# A minibinder against Acetobacter CheY

The target was the chemotaxis protein CheY from Acetobacter.

Target sequence: MTARGRVHVVDDDADVRGSLDSLLRSENFEIFLHENSAVFLEAYDPLMPACLLLDIRLEKEDGLEVQEKLLAEDIRLPVVIMTGHGDVPSAVRSMKQGAVDFLSKPFSDDALLAALDKALSADRERLRAQNDRSALDALYATLTPREKDVAILAVSGLMNKQIAAELGIETITVKVHRGKVMRKMEARSLADLVRMLEALGVRIWRDRRTVG

Starting binder sequence: MKLSSREVRDALLIIYNLMKIEARRARRSGDEEKIRRIWRKIKEKIEREKFSRFLRRYWRKIRKEIERELER

Structure prediction before any mutation:
């Protein structure tokens, strides 16, 4: 992996696309040029970190409407808007719709590269967090209902005997389930399991008078 | 009943990660064919769903990754 990141460009001006292509390739970006949003949507890979460099003034479509399409499909890649000189109202509207930055034409190479690096860094973090949460959900889904019961009680601080009493099972059975929970969740310690269940938002069991 | 696009995407990612976990466990235990049968059933159910064009593309990429993992 030697590429600096994936950059999609939507601009209907072939000279602008050509200039961006030359610059961004020389800077080790993986660039994808699109003359309109439909072409972008067909090419976009939602599993790979990327950003979109979007001209707000397209000849046959409105960049603000493009942003609306992305929101309707829950497409969350960062959008950097390119605006015309002095077009503050369009920049403000695009930022309100969730664009992460804007570049007023003419912009320097340095300003462009900084905006793209920042956008790509944000998208890498977004996708990592999304995958981490989904992987944790998947681990939890591998637990049987009884294993989930035991996991919840264990992270709530109950000892094996207390868990056994609460669930109406033998203490040795609790020990077996607890071992399976740790293995299936890939938890290195009880503290690790606590952090995992907290991240999942699993309700911690609390009651009364069984602590002993 | 009707899940939002976000909820569908999230569910597909969970399925992806679940199948990856189960494939790795099955390789250790020798249960690969059992997991392939489960996958075929899950795949058939998902393929009957009506997705937007973006979600269908998303699903196809996830399906490809799952099947690659199962064929290791």

All structures and changes in binding described here were computed, and none was observed in an experiment.

## Round 1: Position 57

Glutamine in place of the binder's Arg57 left predicted binding about the same. The arginine, on helix 3, had rested against the target's Glu42 and hydrogen-bonded to its backbone. Glutamine also formed a hydrogen bond to Glu42, so one polar contact apparently stood in for another. The starting design remained the reference, the best design so far.

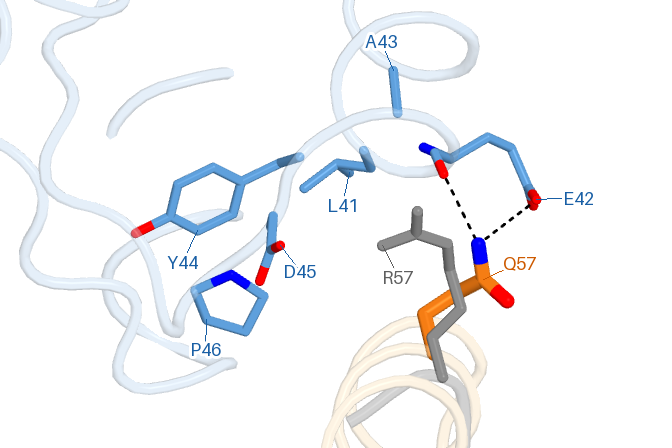
Glutamine (orange) in place of the binder's Arg57 (gray), with target residues Leu41 to Pro46 in blue. These views use one predicted model apiece and draw its polar contacts as dashes; the text counts only contacts that most of the models share.

## Round 2: Position 54

With leucine in place of Phe54, the binder was predicted to bind about as well as the reference. The phenylalanine, on helix 3, had lain against the target's Tyr44, Pro46 and Ile75, whereas the smaller leucine reached only Ile75. Hydrophobic contact with Ile75 may have been sufficient here. The mutation was not kept.

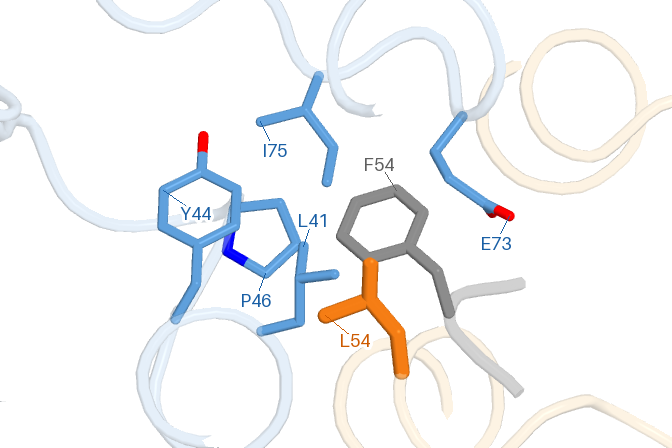
Leucine in place of Phe54, with target residues Tyr44, Pro46 and Ile75.

## Round 3: Positions 58 and 61

Arginine in place of Tyr58, together with histidine in place of Lys61, gave a design predicted to bind worse. In the reference, the tyrosine had covered Pro46 and Leu47 in a target loop, and the lysine had lain along Asp45 and Pro46.

The mutant could not be placed on the target with confidence, so its contacts were unknown. Exchanging an aromatic ring for a charged group over a nonpolar patch was a plausible cost, but the effects of the two mutations could not be separated. Both were discarded.

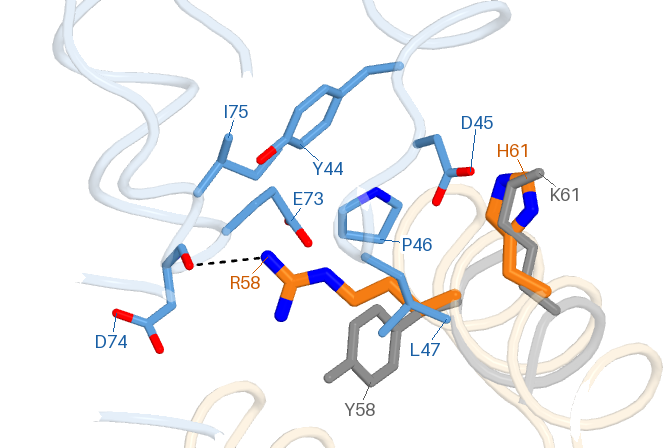
Arginine in place of Tyr58 and histidine in place of Lys61, with target residues Asp45, Pro46 and Leu47.

## Round 4: Position 21

The design with glutamate in place of Ile21 was predicted to bind far worse. This isoleucine, on binder helix 1, had nestled against Ala138 and Leu139 on a target helix. No reliable binding arrangement emerged for the mutant. The likely difficulty was that a carboxylate would have to shed water beside side chains offering neither charge nor hydrogen bonds in return. Isoleucine stayed.

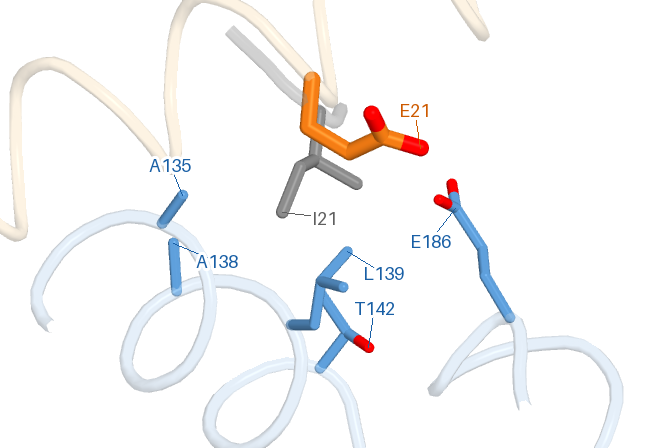
Glutamate in place of Ile21, with target residues Ala138 and Leu139.

## Round 5: Position 17

Serine in place of Asn17 made little difference to predicted binding. The asparagine, on helix 1, had touched the target's Ser134 and Ala135. Serine lost Ala135 but stayed against Ser134 and hydrogen-bonded to it, so the new bond may have offset the reduced packing. The reference was unchanged.

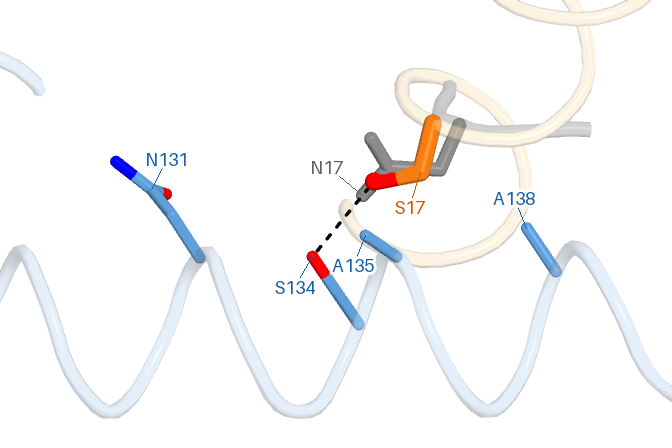
Serine in place of Asn17, with target residues Ser134 and Ala135.

## Round 6: Position 57

With isoleucine in place of Arg57, the binder was predicted to bind better. Isoleucine gave up the hydrogen bond to the backbone of the target's Glu42 but still leaned on that residue. Elsewhere, the binder's Asn17 gained a hydrogen bond to the target's Ser134.

Taken with the neutral glutamine of round 1, this suggested that position 57 needed neither a charge nor a hydrogen bond. A compact side chain may have packed with less loss of freedom, although the distant change could also have contributed. This design became the reference.

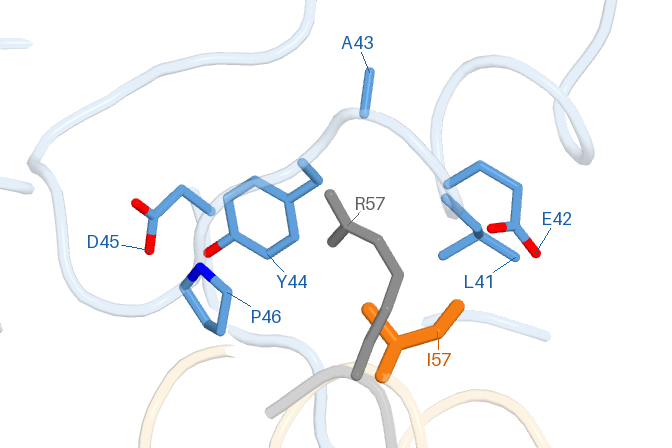
Isoleucine in place of Arg57, with the target's Glu42 and its neighbors.

## Round 7: Positions 13 and 54

A design combining alanine in place of Leu13 with leucine in place of Phe54 was predicted to bind far worse. Leu13, on helix 1, had spanned the target's Gln130 and Ser134, while alanine only grazed Ser134. At position 54, contacts with the target's Tyr44, Pro46, Glu73 and Ile75 gave way to contacts with Leu41 and Ile75. The binder's Asn17 also lost its hydrogen bond to Ser134, although its Lys61 gained a salt bridge to the target's Asp45.

Leucine at 54 had been tolerated in round 2, so suspicion fell on the shortened side chain at 13, though that earlier test had used a different reference. Neither mutation was kept.

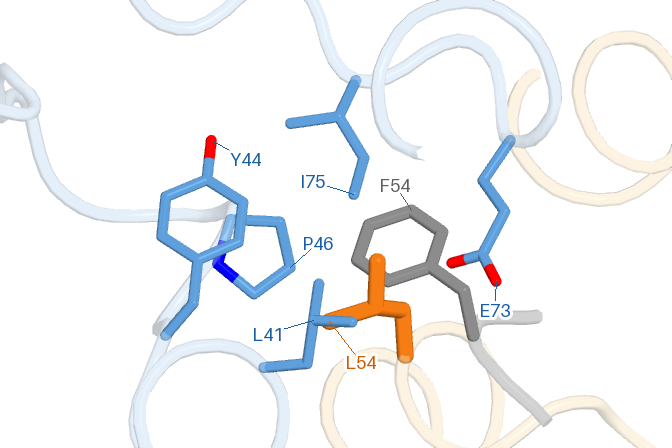
Leucine in place of Phe54, with target residues Leu41, Tyr44, Pro46, Glu73 and Ile75.

## Round 8: Position 25

Lysine in place of Arg25 produced a binder predicted to bind worse. From helix 1, the arginine had lain against the target's Thr142 and hydrogen-bonded both to it and to the backbone of Lys184. Lysine held no lasting contact with the target. Since the charge was preserved, the loss probably reflected the longer reach and broader hydrogen-bonding edge of arginine's guanidinium group. Arginine was retained.

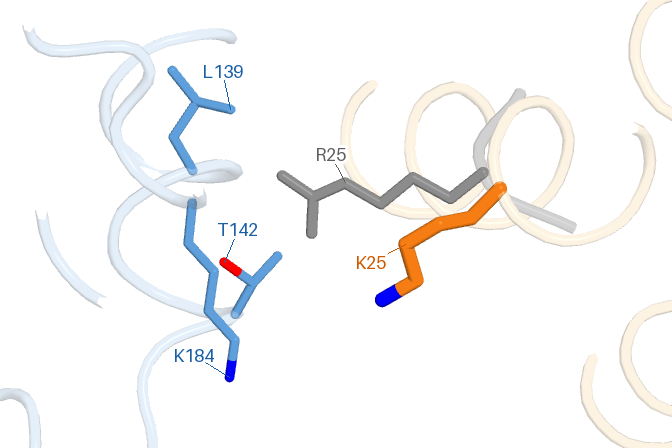
Lysine in place of Arg25, with target residues Leu139, Thr142 and Lys184.

## Round 9: Position 65

The binder carrying arginine in place of Glu65 was predicted to bind better. The glutamate, on helix 3, had only brushed the target's Leu47. Arginine settled against Leu47 and formed a salt bridge with the target's Asp45. It appeared to suit both features of this loop, offering a hydrocarbon stem to the leucine and a positive tip to the aspartate. The mutation joined Ile57 in the reference.

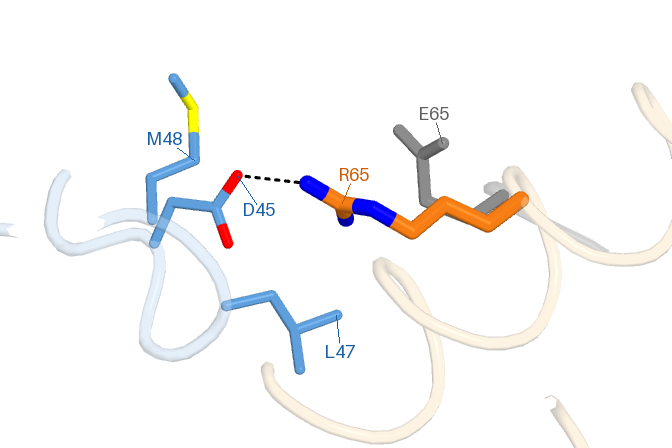
Arginine in place of Glu65, with target residues Asp45, Leu47 and Met48.

## Round 10: Position 10

Asparagine in place of Asp10 gave a design predicted to bind better. Neither side chain at this helix 1 position made a persistent contact with the target, so contacts did not explain the gain. One possibility was that removing a negative charge eased longer-range repulsion from the acidic residues of the site. The mutation was carried forward.

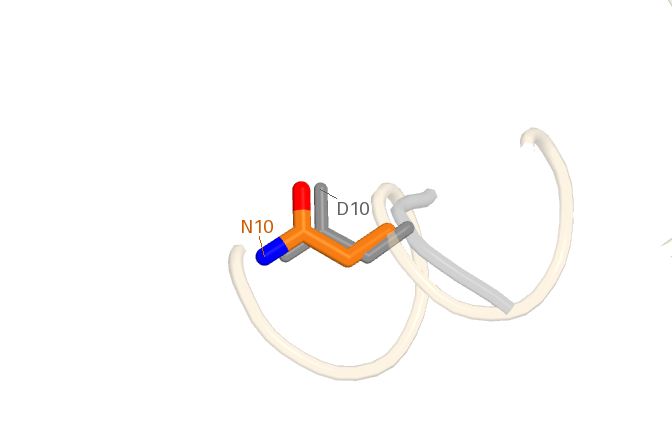
Asparagine in place of Asp10, with no target residue near enough to be drawn.

## Round 11: Position 9

Predicted binding was essentially unchanged with alanine in place of Arg9. The arginine, on helix 1, had formed a salt bridge with the target's Asp74 but also sat near the target's positively charged Arg76. Alanine removed attraction and repulsion together, and these may have roughly cancelled. The binder's Ile14 also picked up a contact with the target's Ala138. The reference kept its arginine.

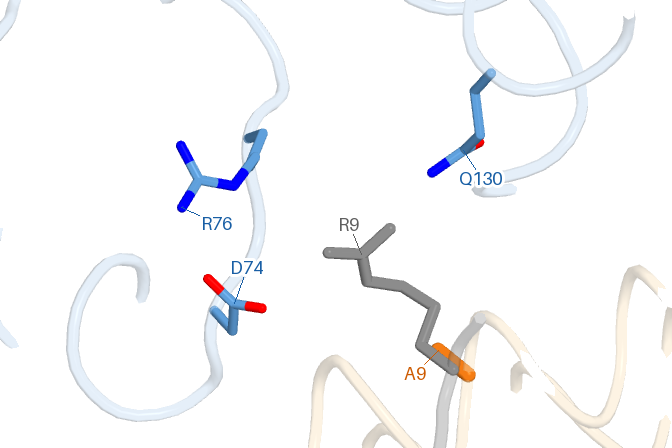
Alanine in place of Arg9, with target residues Asp74, Arg76 and Gln130.

## Round 12: Positions 17 and 22

With phenylalanine in place of Asn17 and leucine in place of Glu22, the design was predicted to bind better. In the reference, Asn17 had hydrogen-bonded to the target's Asn131 and Ser134 and touched Ser134 and Ala135. The phenyl ring gave up those bonds and lay across Asn131, Ser134 and Ala135, while the binder's Ile14 gained contact with the target's Ala138. Position 22 only skimmed the target's Thr142, before and after.

Broader packing at 17 was the more visible change, but leucine at 22 removed another negative charge, so neither mutation could be credited alone. Both entered the reference.

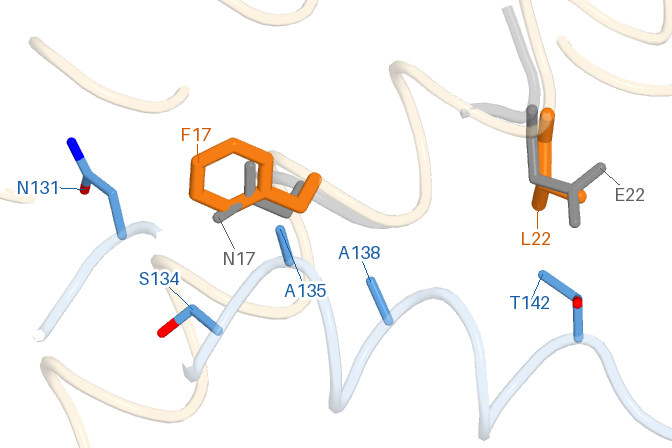
Phenylalanine in place of Asn17 and leucine in place of Glu22, with target residues Asn131, Ser134, Ala135 and Thr142.

## Round 13: Position 54

Tyrosine in place of Phe54 yielded a design predicted to bind much like the reference. The new ring stayed against the target's Glu73 and Ile75 but lost contact with Tyr44 and Pro46. As with leucine in round 2, the Ile75 contact survived, again suggesting that the others were dispensable. Phenylalanine was retained.

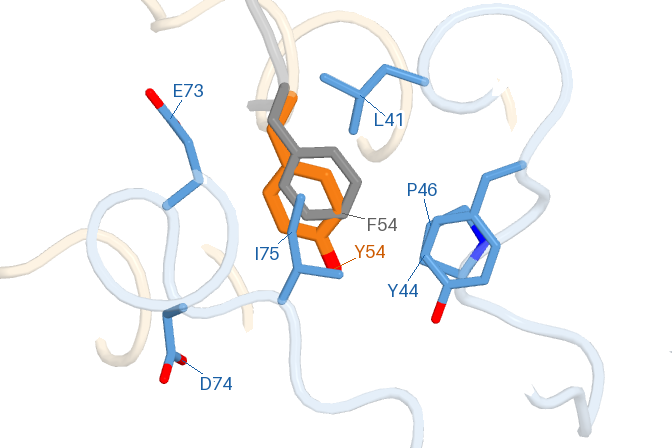
Tyrosine in place of Phe54, with target residues Tyr44, Pro46, Glu73 and Ile75.

## Round 14: Position 53

Serine in place of Arg53 had no clear effect on predicted binding. The arginine, on helix 3, had formed a salt bridge with the target's Glu42, whereas serine made no consistent contact. The ion pair may have been worth little, as is common when water competes for both charges. The reference stood.

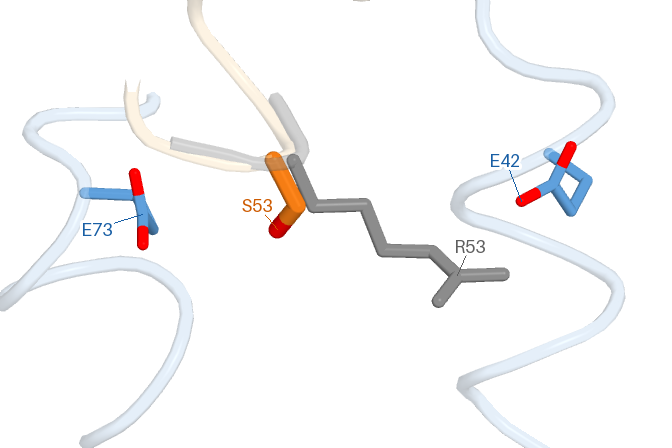
Serine in place of Arg53, with target residues Glu42 and Glu73.

## Round 15: Positions 17 and 21

The binder with arginine in place of Phe17 and phenylalanine in place of Ile21 was predicted to bind far worse. The original residues, a helical turn apart, had together covered the target's Asn131, Ser134, Ala135, Ala138 and Leu139. The modelled position of the mutant was too uncertain for contacts to be assigned. Arginine may have brought charge into a closely packed patch, or the ring at 21 may have been too bulky. Neither mutation had been tested alone, and both were dropped.

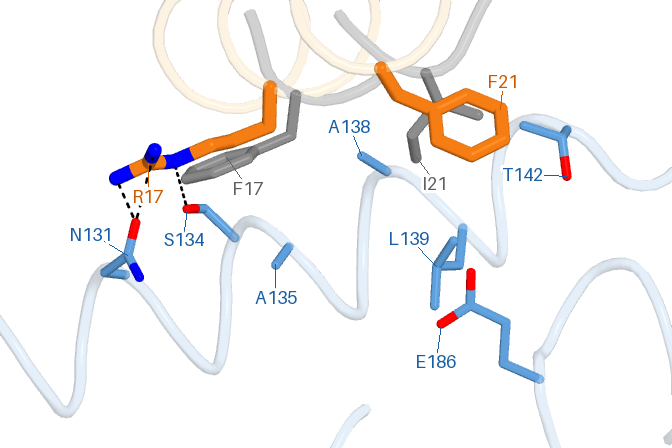
Arginine in place of Phe17 and phenylalanine in place of Ile21, with target residues Asn131, Ser134, Ala135, Ala138 and Leu139.

## Round 16: Position 14

With aspartate in place of Ile14, the design was predicted to bind far worse. The isoleucine, on helix 1, had fitted against the target's Ser134, Asp137 and Ala138. Aspartate still touched Ser134 and Asp137 and added a hydrogen bond to Ser134, but it lost Ala138 and set its negative charge beside that of Asp137. Repulsion and lost nonpolar contact probably outweighed the new bond. Isoleucine stayed.

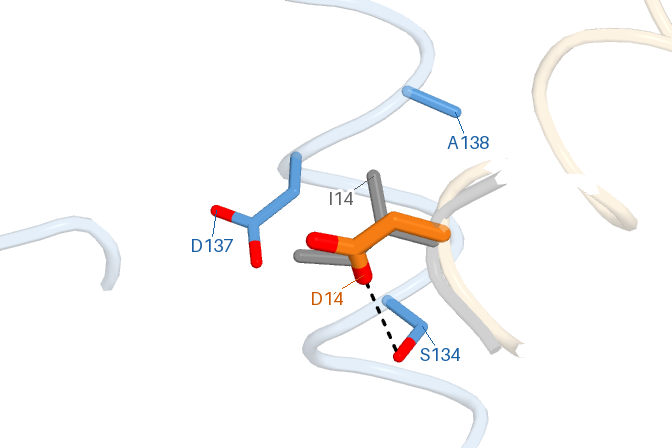
Aspartate in place of Ile14, with target residues Ser134, Asp137 and Ala138.

## The final design

The best design was the reference established in round 12, which was predicted to bind far better than the starting binder and had a confidently modelled interface. It carried asparagine in place of Asp10, phenylalanine in place of Asn17, leucine in place of Glu22, isoleucine in place of Arg57 and arginine in place of Glu65.

Final binder sequence: MKLSSREVRNALLIIYFLMKILARRARRSGDEEKIRRIWRKIKEKIEREKFSRFLRIYWRKIRKRIERELER

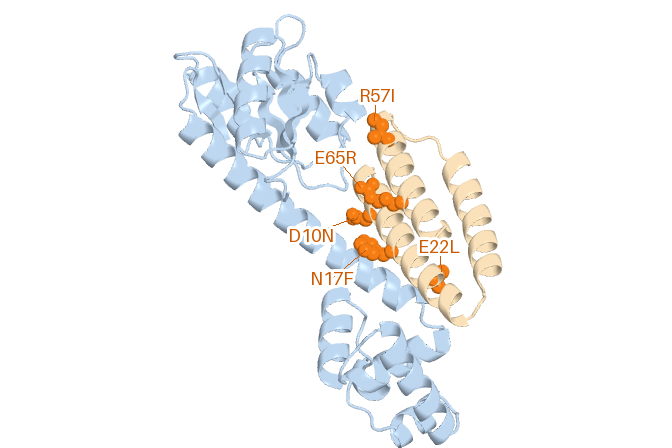
The final complex, with the target in pale blue, the binder in pale orange and the side chains that differ from the start as orange spheres.

## What the predictions favored

On binder helix 1, the predictions favored a hydrophobic ridge facing the target helix from Gln130 to Leu139. Ile14 and Ile21 had the most direct support, while the evidence for Leu13 and Phe17 came from paired mutations. At the end of the ridge, position 25 called for arginine, which could hydrogen-bond to the target's Thr142 and the backbone of Lys184.

On binder helix 3, they favored isoleucine at 57 against the target's Glu42, and arginine at 65 against Asp45 and Leu47. Tyr58 and Lys61 were best left together on the same target loop. Position 54 accepted phenylalanine, leucine or tyrosine, each of which reached the target's Ile75, and the salt bridge from either Arg9 or Arg53 could be spared.

The changes to avoid were acidic residues at 14 or 21, lysine at 25, the combination of arginine at 17 with phenylalanine at 21, and probably a small side chain at 13. Removing acidic residues from the binder's periphery, at 10, 22 and 65, accompanied predicted gains, which suggested that this carboxylate-rich site preferred a partner presenting little negative charge.